# Designing a minibinder for a Paenibacillus phage integrase family protein

Target sequence: MRVEPLRSPLDIERMEHALRWYGYRNWMFFKLGINTALRGGDLIRLQARHVRASHLMLKESKTRKLNRFYLNDSMRPFLDDYVKYMDDDDYLFRSRYQNVPMTIGSAYRMMAVAAERIGLKNIGTHTCRKTFGYHFYRQTQDIAMLMELLNHSSERETLYYIGVLQDDADSAVKGFFL

Starting binder: DDDDDDDLLELLSIEWFEKLDIFIRKYYFEDNDDDDEIEEIFDSFSNSPEAFFERISEIFEEVKKKYKLKQ

Co-folded model of the target and the binder:
């Protein structure tokens, strides 16, 4: 079993449209998730104070390391509007019933139902992070920086994670014939 | 109308997955889980809903055993 990135910019747009049906929270989760290297668990626990500065400072729950992420200029207007009336402690992606973060299970399911509406398969909890990595690599070709952003220890691990190795293998074989 | 019924069912399924996440963390992992373990469980649904529900059944049986919820 393998969760896949959204390789097509058109599929990204279709996911955005599908998620807007369920509300601004779900769309913002996806939009922020594909524009940062955050793990899903850290993404769901973001609070308004984390996105009000130019950089996000976060102690990652898994690694316990303090990481600093630049919030890109295109995200800034969306984030400022999203949090403008929130208290600093408010979670960006709250549970419906209480002031706690939404769960990974519900975040997964909301993405899965949106994907079903547009005919996408192999969507999972890592889809946003893999999508970020795939497009970051395709745009920059900077594997060393991507390894740092994803906290990976090898180039092969990173290229495999973001789905690039399979694409390169397919391309290499496509025209090959003896 | 058909779109409205599908929307309600989708919202109910999102709610059910939230409750399932809370249950698994609290009773199966007893708050000793990490996010990767939870992600792996839910990611299995996309590939095979049947395998996912078999895994959930196994989890429920283990919780029953721990807490003697079964007669």
């Amino acid at each position: 079993m393998r969760v896949e990135p959204l390789r097509s910019p058109l599929d990204i747009e279709r996911m955005e449209h599908a998620l807007r049906w369920y509300g601004y929270r779900n769309w913002m989760f996806f939009k922020l998730g594909i524009n940062t290297a955050l793990r899903g668990g850290d993404l769901i626990r973001l609070q308004a104070r984390h996105v009000r500065a130019s950089h996000l400072m976060l102690k990652e729950s898994k690694t316990r390391k303090l990481n600093r992420f630049y919030l890109n200029d295109s995200m800034r207007p969306f984030l400022d509007d999203y949090v403008k009336y929130m208290d600093d402690d408010d979670y960006l992606f709250r549970s419906r019933y209480q002031n706690v973060p939404m769960t990974i299970g519900s975040a997964y399911r909301m993405m899965a139902v949106a994907a079903e509406r547009i005919g996408l398969k192999n969507i999972g909890t890592h889809t946003c992070r893999k999508t970020f990595g795939y497009h970051f690599y395709r745009q920059t070709q900077d594997i060393a920086m991507l390894m740092e952003l994803l906290n990976h220890s090898s180039e092969r691990e990173t290229l495999y994670y973001i789905g690039v190795l399979q694409d390169d293998a397919d391309s290499a074989v496509k025209g090959f014939f003896l | 109308d058909d779109d409205d019924d599908d929307d309600l069912l989708e919202l109910l399924s999102i709610e059910w997955f939230e409750k399932l996440d809370i249950f698994i963390r609290k009773y199966y992992f007893e708050d000793n889980d990490d996010d990767d373990e939870i992600e792996e469980i839910f990611d299995s649904f996309s590939n095979s809903p049947e395998a996912f529900f078999e895994r959930i059944s196994e989890i429920f049986e283990e919780v029953k055993k721990k807490y003697k919820l079964k007669q």

All structures and binding effects described here are computed, and none has been measured.

## 1. I14D

Binder residue I14, in helix 2, rests against the target's S106, R109 and M110. Does I14D weaken binding?

Result: No, it is predicted to strengthen it, and this variant becomes the working design.

D14 hydrogen-bonds to S106. Helix 1 also changes its hold: the binder's D7 and E10 lose contacts with the target's R117, Y22 and V113, while its L9 reaches R109 and A112. This partly polar patch apparently needs no bulky hydrophobic side chain, though the gain may also owe something to helix 1.

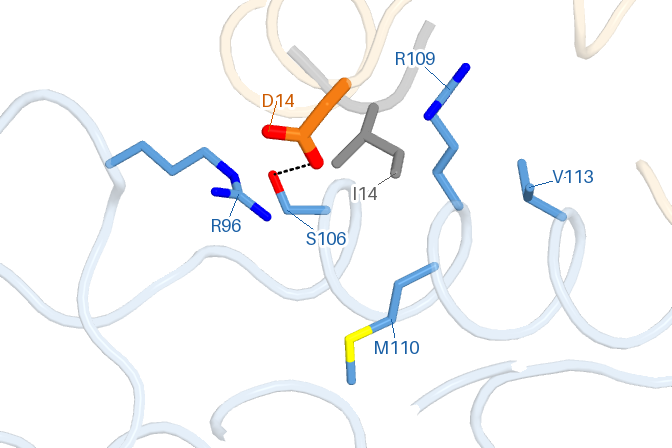
I14D beside target residues S106, R109 and M110, with the old side chain gray, the new one orange and the target's residues blue. In every panel, a dashed line is a polar contact in that particular model; only those that persist from model to model count as bonds in the text.

## 2. D2S + L9F

In binder helix 1, D2 has no lasting contact with the target. L9 lies against the target's A112 and V113, and makes a backbone hydrogen bond with R109. What happens to binding with D2S + L9F?

Result: It probably stays level, so the working design stands.

S2 remains uninvolved. F9 keeps the leucine's contacts and also leans on R109, suggesting that this surface accepts a larger hydrophobic group without rewarding it.

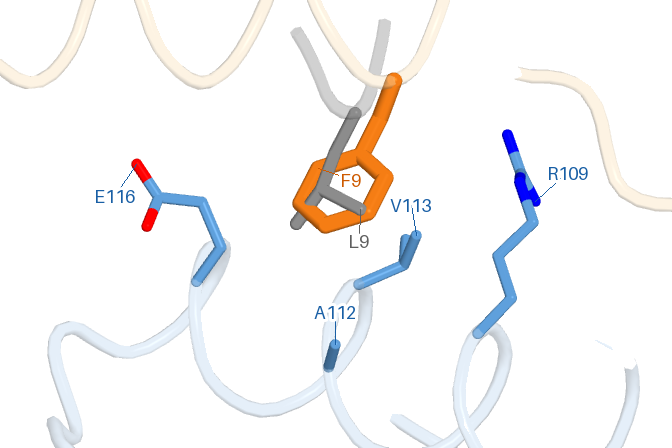
L9F with target residues R109, A112, V113 and E116.

## 3. D21F + N47E

The binder's D21, in helix 2, touches the target's T103 and hydrogen-bonds to the backbone of I104 and G105. Its N47, in helix 3, bonds to the backbone of the target's M1. Should we consider D21F + N47E a downgrade?

Result: Yes, a large predicted downgrade, and both swaps are dropped.

The variant cannot be placed reliably on the target. Aspartate is well suited to the free backbone NH groups at the start of a helix, as here, and phenylalanine cannot accept their hydrogen bonds. That makes D21F a suspect, though this pair cannot settle the matter.

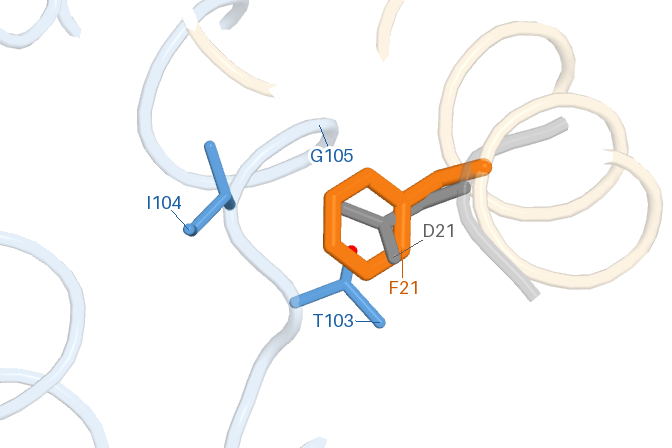
D21F near target residues T103, I104 and G105, with the variant laid onto the earlier design's pose.

## 4. D14P + N47E

The binder's D14 hydrogen-bonds to the target's S106, and its N47 to the backbone of M1. Would D14P + N47E be a gain or a loss?

Result: Neither, by prediction, and the working design is unchanged.

P14 gives up the S106 bond and touches R109. E47 lies along the target's M1 and R2 and bonds to the backbone of V3. The effects might cancel, but glutamate can evidently fit here, which deepens the suspicion of D21F.

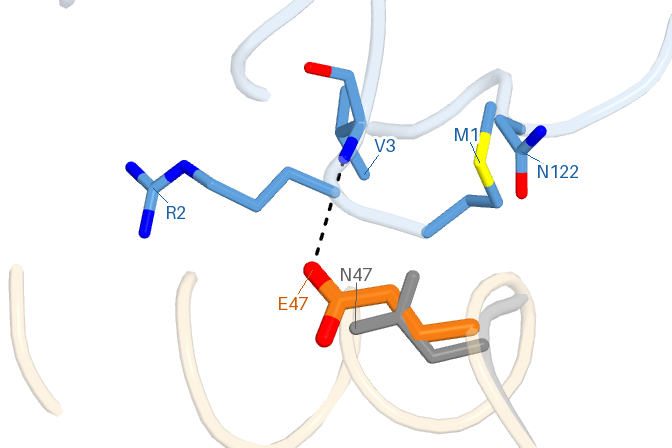
N47E with target residues M1, R2, V3 and N122.

## 5. F17T + F45M

The binder's F17, in helix 2, covers the target's G105, Y108 and R109, while its F45, in helix 3, also meets Y108. Does F17T + F45M weaken binding?

Result: Yes, it is predicted to, and neither swap is kept.

M45 still reaches Y108, but T17 does not, and the binder's S46 no longer rests against it. Aromatic rings probably cover this tyrosine and the neighboring glycine better, though we cannot divide the loss between the swaps.

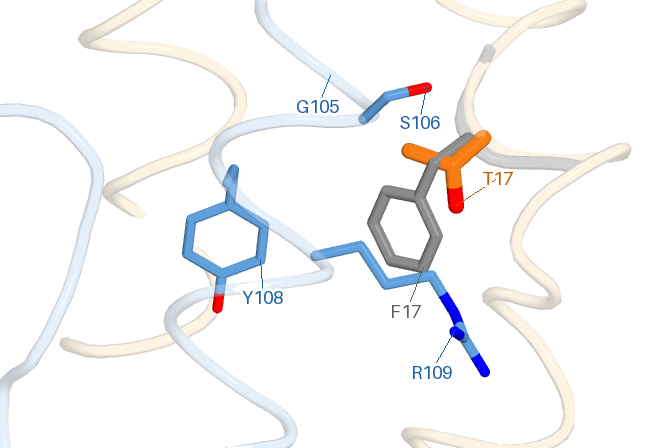
F17T with target residues G105, S106, Y108 and R109.

## 6. D43H + N47H

In binder helix 3, D43 nestles against the target's V3, G124 and T125, hydrogen-bonding to T125 and to the backbone of T125 and H126. N47 bonds to the backbone of M1. What happens with D43H + N47H?

Result: Binding probably deteriorates sharply, so we keep the working design.

H43 turns to the target's M1, V3 and N122, and H47 only grazes M1. The binder's D36 also loses its salt bridge with R39. A likely cause is that histidine cannot reproduce the compact carboxylate's hold on another target helix start.

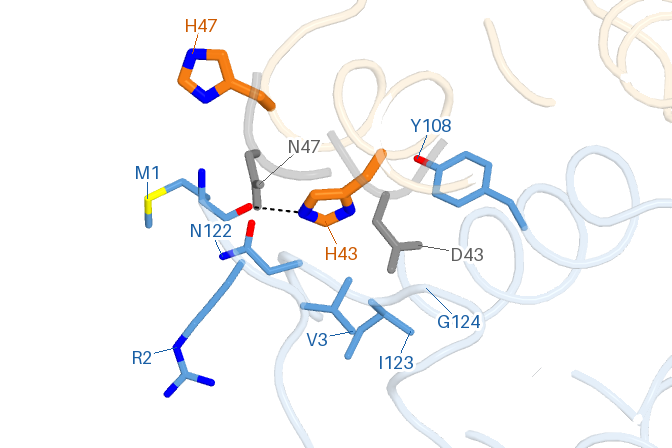
D43H + N47H with target residues including M1, V3, N122 and G124.

## 7. D6K

The binder's D6, in helix 1, sits against the target's E116, putting like charges together. Is D6K a downgrade?

Result: No, the prediction is essentially a lateral move, and D6 stays.

K6 touches E116 without forming a salt bridge, while the binder's D2 gains one with the target's K121. Perhaps water screens the charges at this edge, leaving little repulsion to relieve.

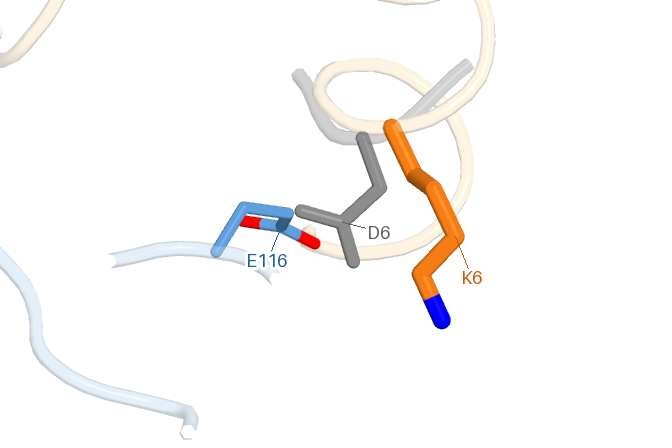
D6K beside target residue E116.

## 8. E39F

The binder's E39, in helix 3, lies against the target's I104 and both touches and hydrogen-bonds to T125 and H126. Would E39F be a gain or a loss?

Result: A predicted loss, so E39 remains.

F39 touches the same residues, plus the target's G40 and G41, but makes no hydrogen bonds. Covering more surface apparently does not make up for losing a polar partner.

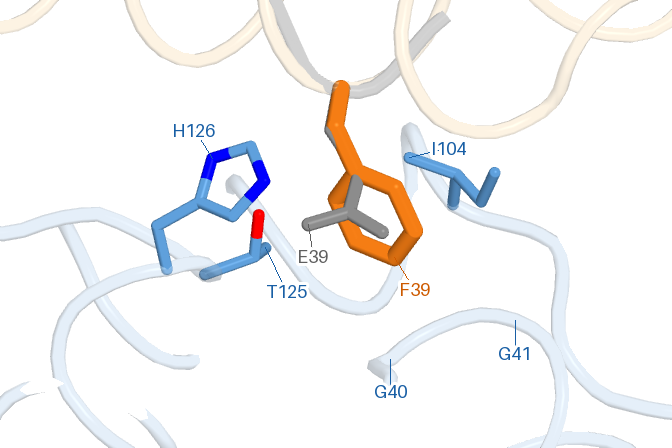
E39F with target residues G40, G41, I104, T125 and H126.

## 9. D6Y + F17N

The binder's D6 neighbors the target's E116, and its F17 spreads over G105, Y108 and R109. Does D6Y + F17N weaken binding?

Result: Yes, severely in the prediction, and the pair is discarded.

No dependable binding arrangement emerges. Both variants that put a small polar residue at position 17 fare poorly, which suggests the ring matters, although each carries a second swap.

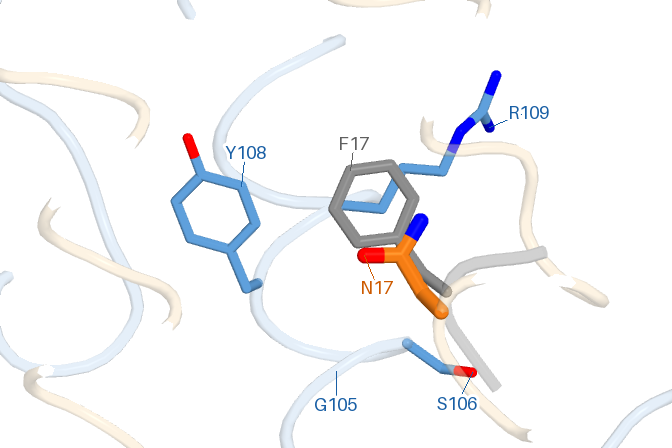
F17N with target residues G105, S106, Y108 and R109.

## 10. D6K + N47V

Again the binder's D6 lies by the target's E116, and its N47 bonds to the backbone of M1. What happens with D6K + N47V?

Result: Binding probably deteriorates greatly, and the working design stands.

The model finds no convincing way to seat this variant. Since D6K alone looks neutral, N47V is the likelier cause. Valine's side chain cannot hydrogen-bond to the target's N-terminal backbone, and its branching is unfavorable in a helix.

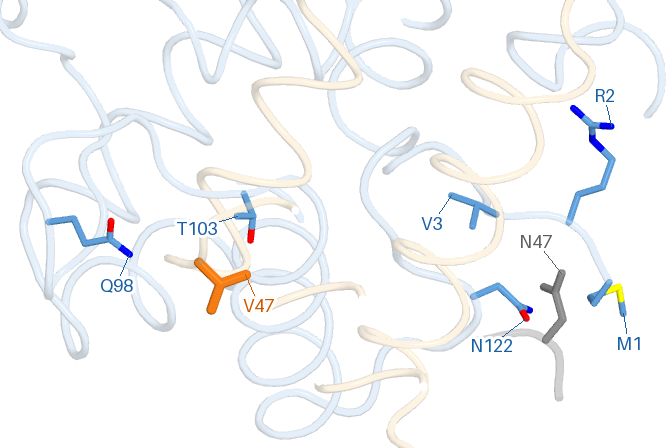
N47V near target residues M1, R2, V3 and N122, with the variant laid onto the earlier design's pose.

## 11. I38L + E40D

In binder helix 3, I38 rests against the target's I104, while E40 has no consistent partner on the target. Should we count I38L + E40D as a downgrade?

Result: No, a predicted upgrade, and both swaps enter the working design.

L38 only brushes I104, which the binder's F42 now contacts. D40 takes over from E39 in hydrogen-bonding to the target's H126, and N47 moves its bond from M1 to N122. The helix may sit more comfortably this way, but neither swap can be credited alone.

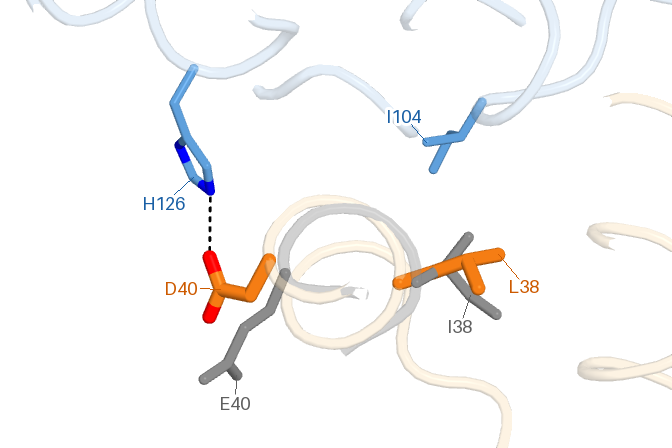
I38L + E40D with target residues I104 and H126.

## 12. R25Q

The binder's R25, in helix 2, lies close to another positive charge, the target's R45. Would R25Q be a gain or a loss?

Result: A loss is predicted, so R25 stays.

Q25 hardly reaches R45, and the binder's newly gained F42 contact with I104 and N47 bond to N122 disappear. The local contacts do not explain why removing a like charge hurts. Arginine might help organize this very acidic binder.

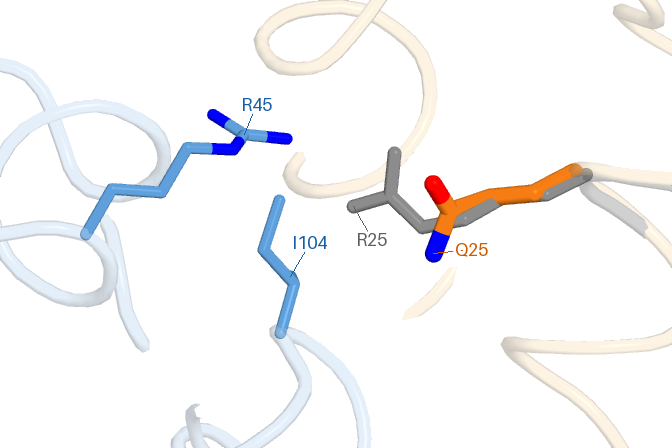
R25Q with target residues R45 and I104.

## 13. F60I

The binder's F60, in helix 4, makes no sustained contact with the target. Does F60I weaken binding?

Result: No, predicted binding looks unaffected, and the swap is not adopted.

I60 also stays clear of the target. Exchanging hydrophobic residues here presumably leaves the binding face intact.

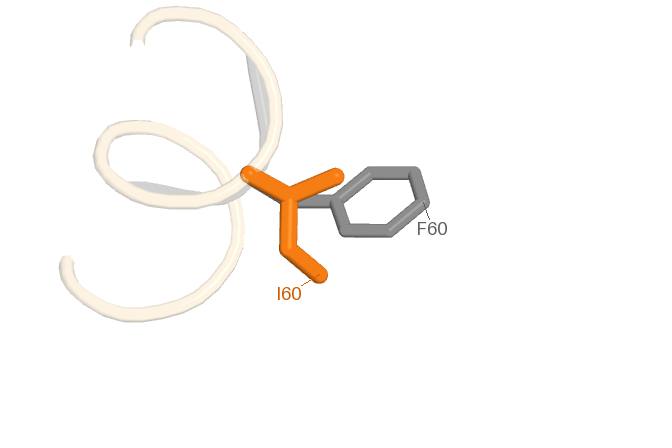
F60I, with no target residue close enough to be drawn.

## 14. D6K

In the updated working design, the binder's D6 still touches the target's like-charged E116. What happens with D6K now?

Result: Binding probably stays level, and D6 is retained.

K6 again touches E116 without a salt bridge. Agreement across two backgrounds suggests that charge matters little here.

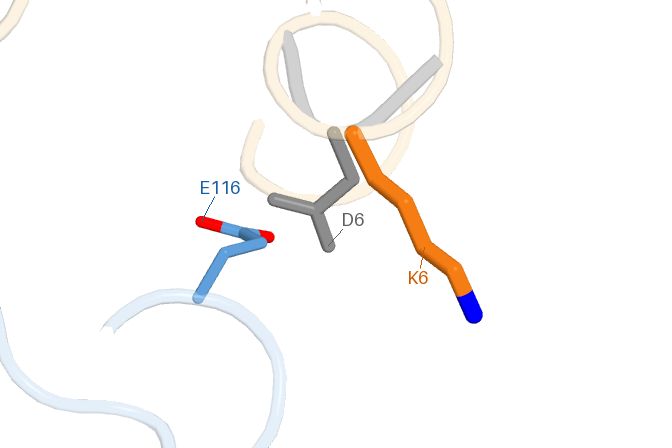
D6K next to target residue E116.

## 15. D2Q + N47H

The binder's D2 has no stable target contact, while its N47 now lies along the target's M1 and R2 and hydrogen-bonds to N122. Is D2Q + N47H a downgrade?

Result: No, it is predicted to be about equal, and the working design is unchanged.

Q2 just skims the target's K121. H47 touches N122 and bonds to the backbone of M1, R2 and V3. Histidine thus seems acceptable here, pointing to D43H as the trouble in variant 6, although the backgrounds differ.

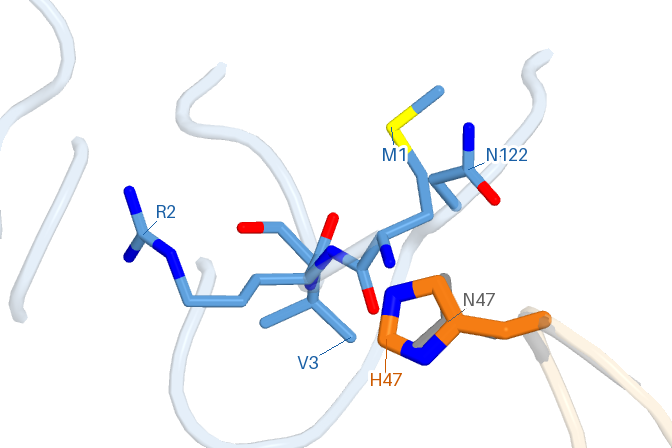
N47H with target residues M1, R2, V3 and N122.

## What does this target want from a binder?

The best design is variant 11, carrying I14D + I38L + E40D. It has a confidently modelled interface and is predicted to bind far better than the starting design.

Final binder: DDDDDDDLLELLSDEWFEKLDIFIRKYYFEDNDDDDELEDIFDSFSNSPEAFFERISEIFEEVKKKYKLKQ

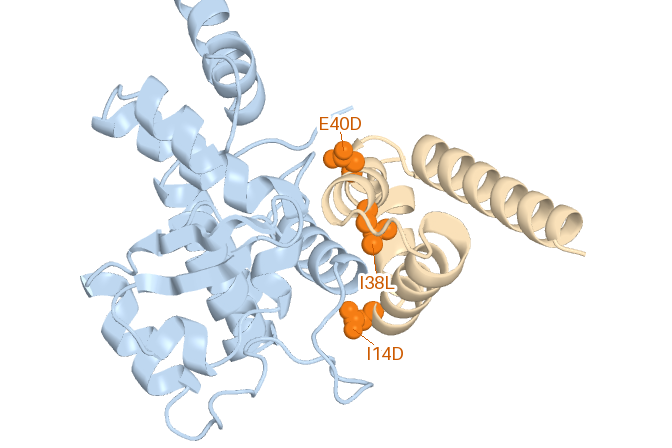
The final complex, with the target pale blue, the binder pale orange and the side chains that differ from the start as orange spheres.

The predictions favor an aromatic center surrounded by polar anchors, carried mainly by binder helices 2 and 3. The binder's F17, F42 and F45 gather around the target's Y108. Its D21 and D43 offer short carboxylates to the target's backbone at I104–G105 and T125–H126, and E39 bonds to T125 and G40. The binder's D35 and D36 pair with the target's R45, R39 and K62, though neither is tested by a swap.

The predictions also favor aspartate over isoleucine at binder position 14, L38 together with D40, and a side chain able to hydrogen-bond at 47. Positions 2, 6, 9 and 60 look tolerant of most of the swaps tried.

They argue against an aromatic ring at 39 and, on evidence from paired swaps, against rings at 21 or 43, small polar residues at 17 and valine at 47. Finally, like charges need not be a flaw: reversing the binder's D6 brings no predicted gain, and neutralizing its R25 brings a predicted loss.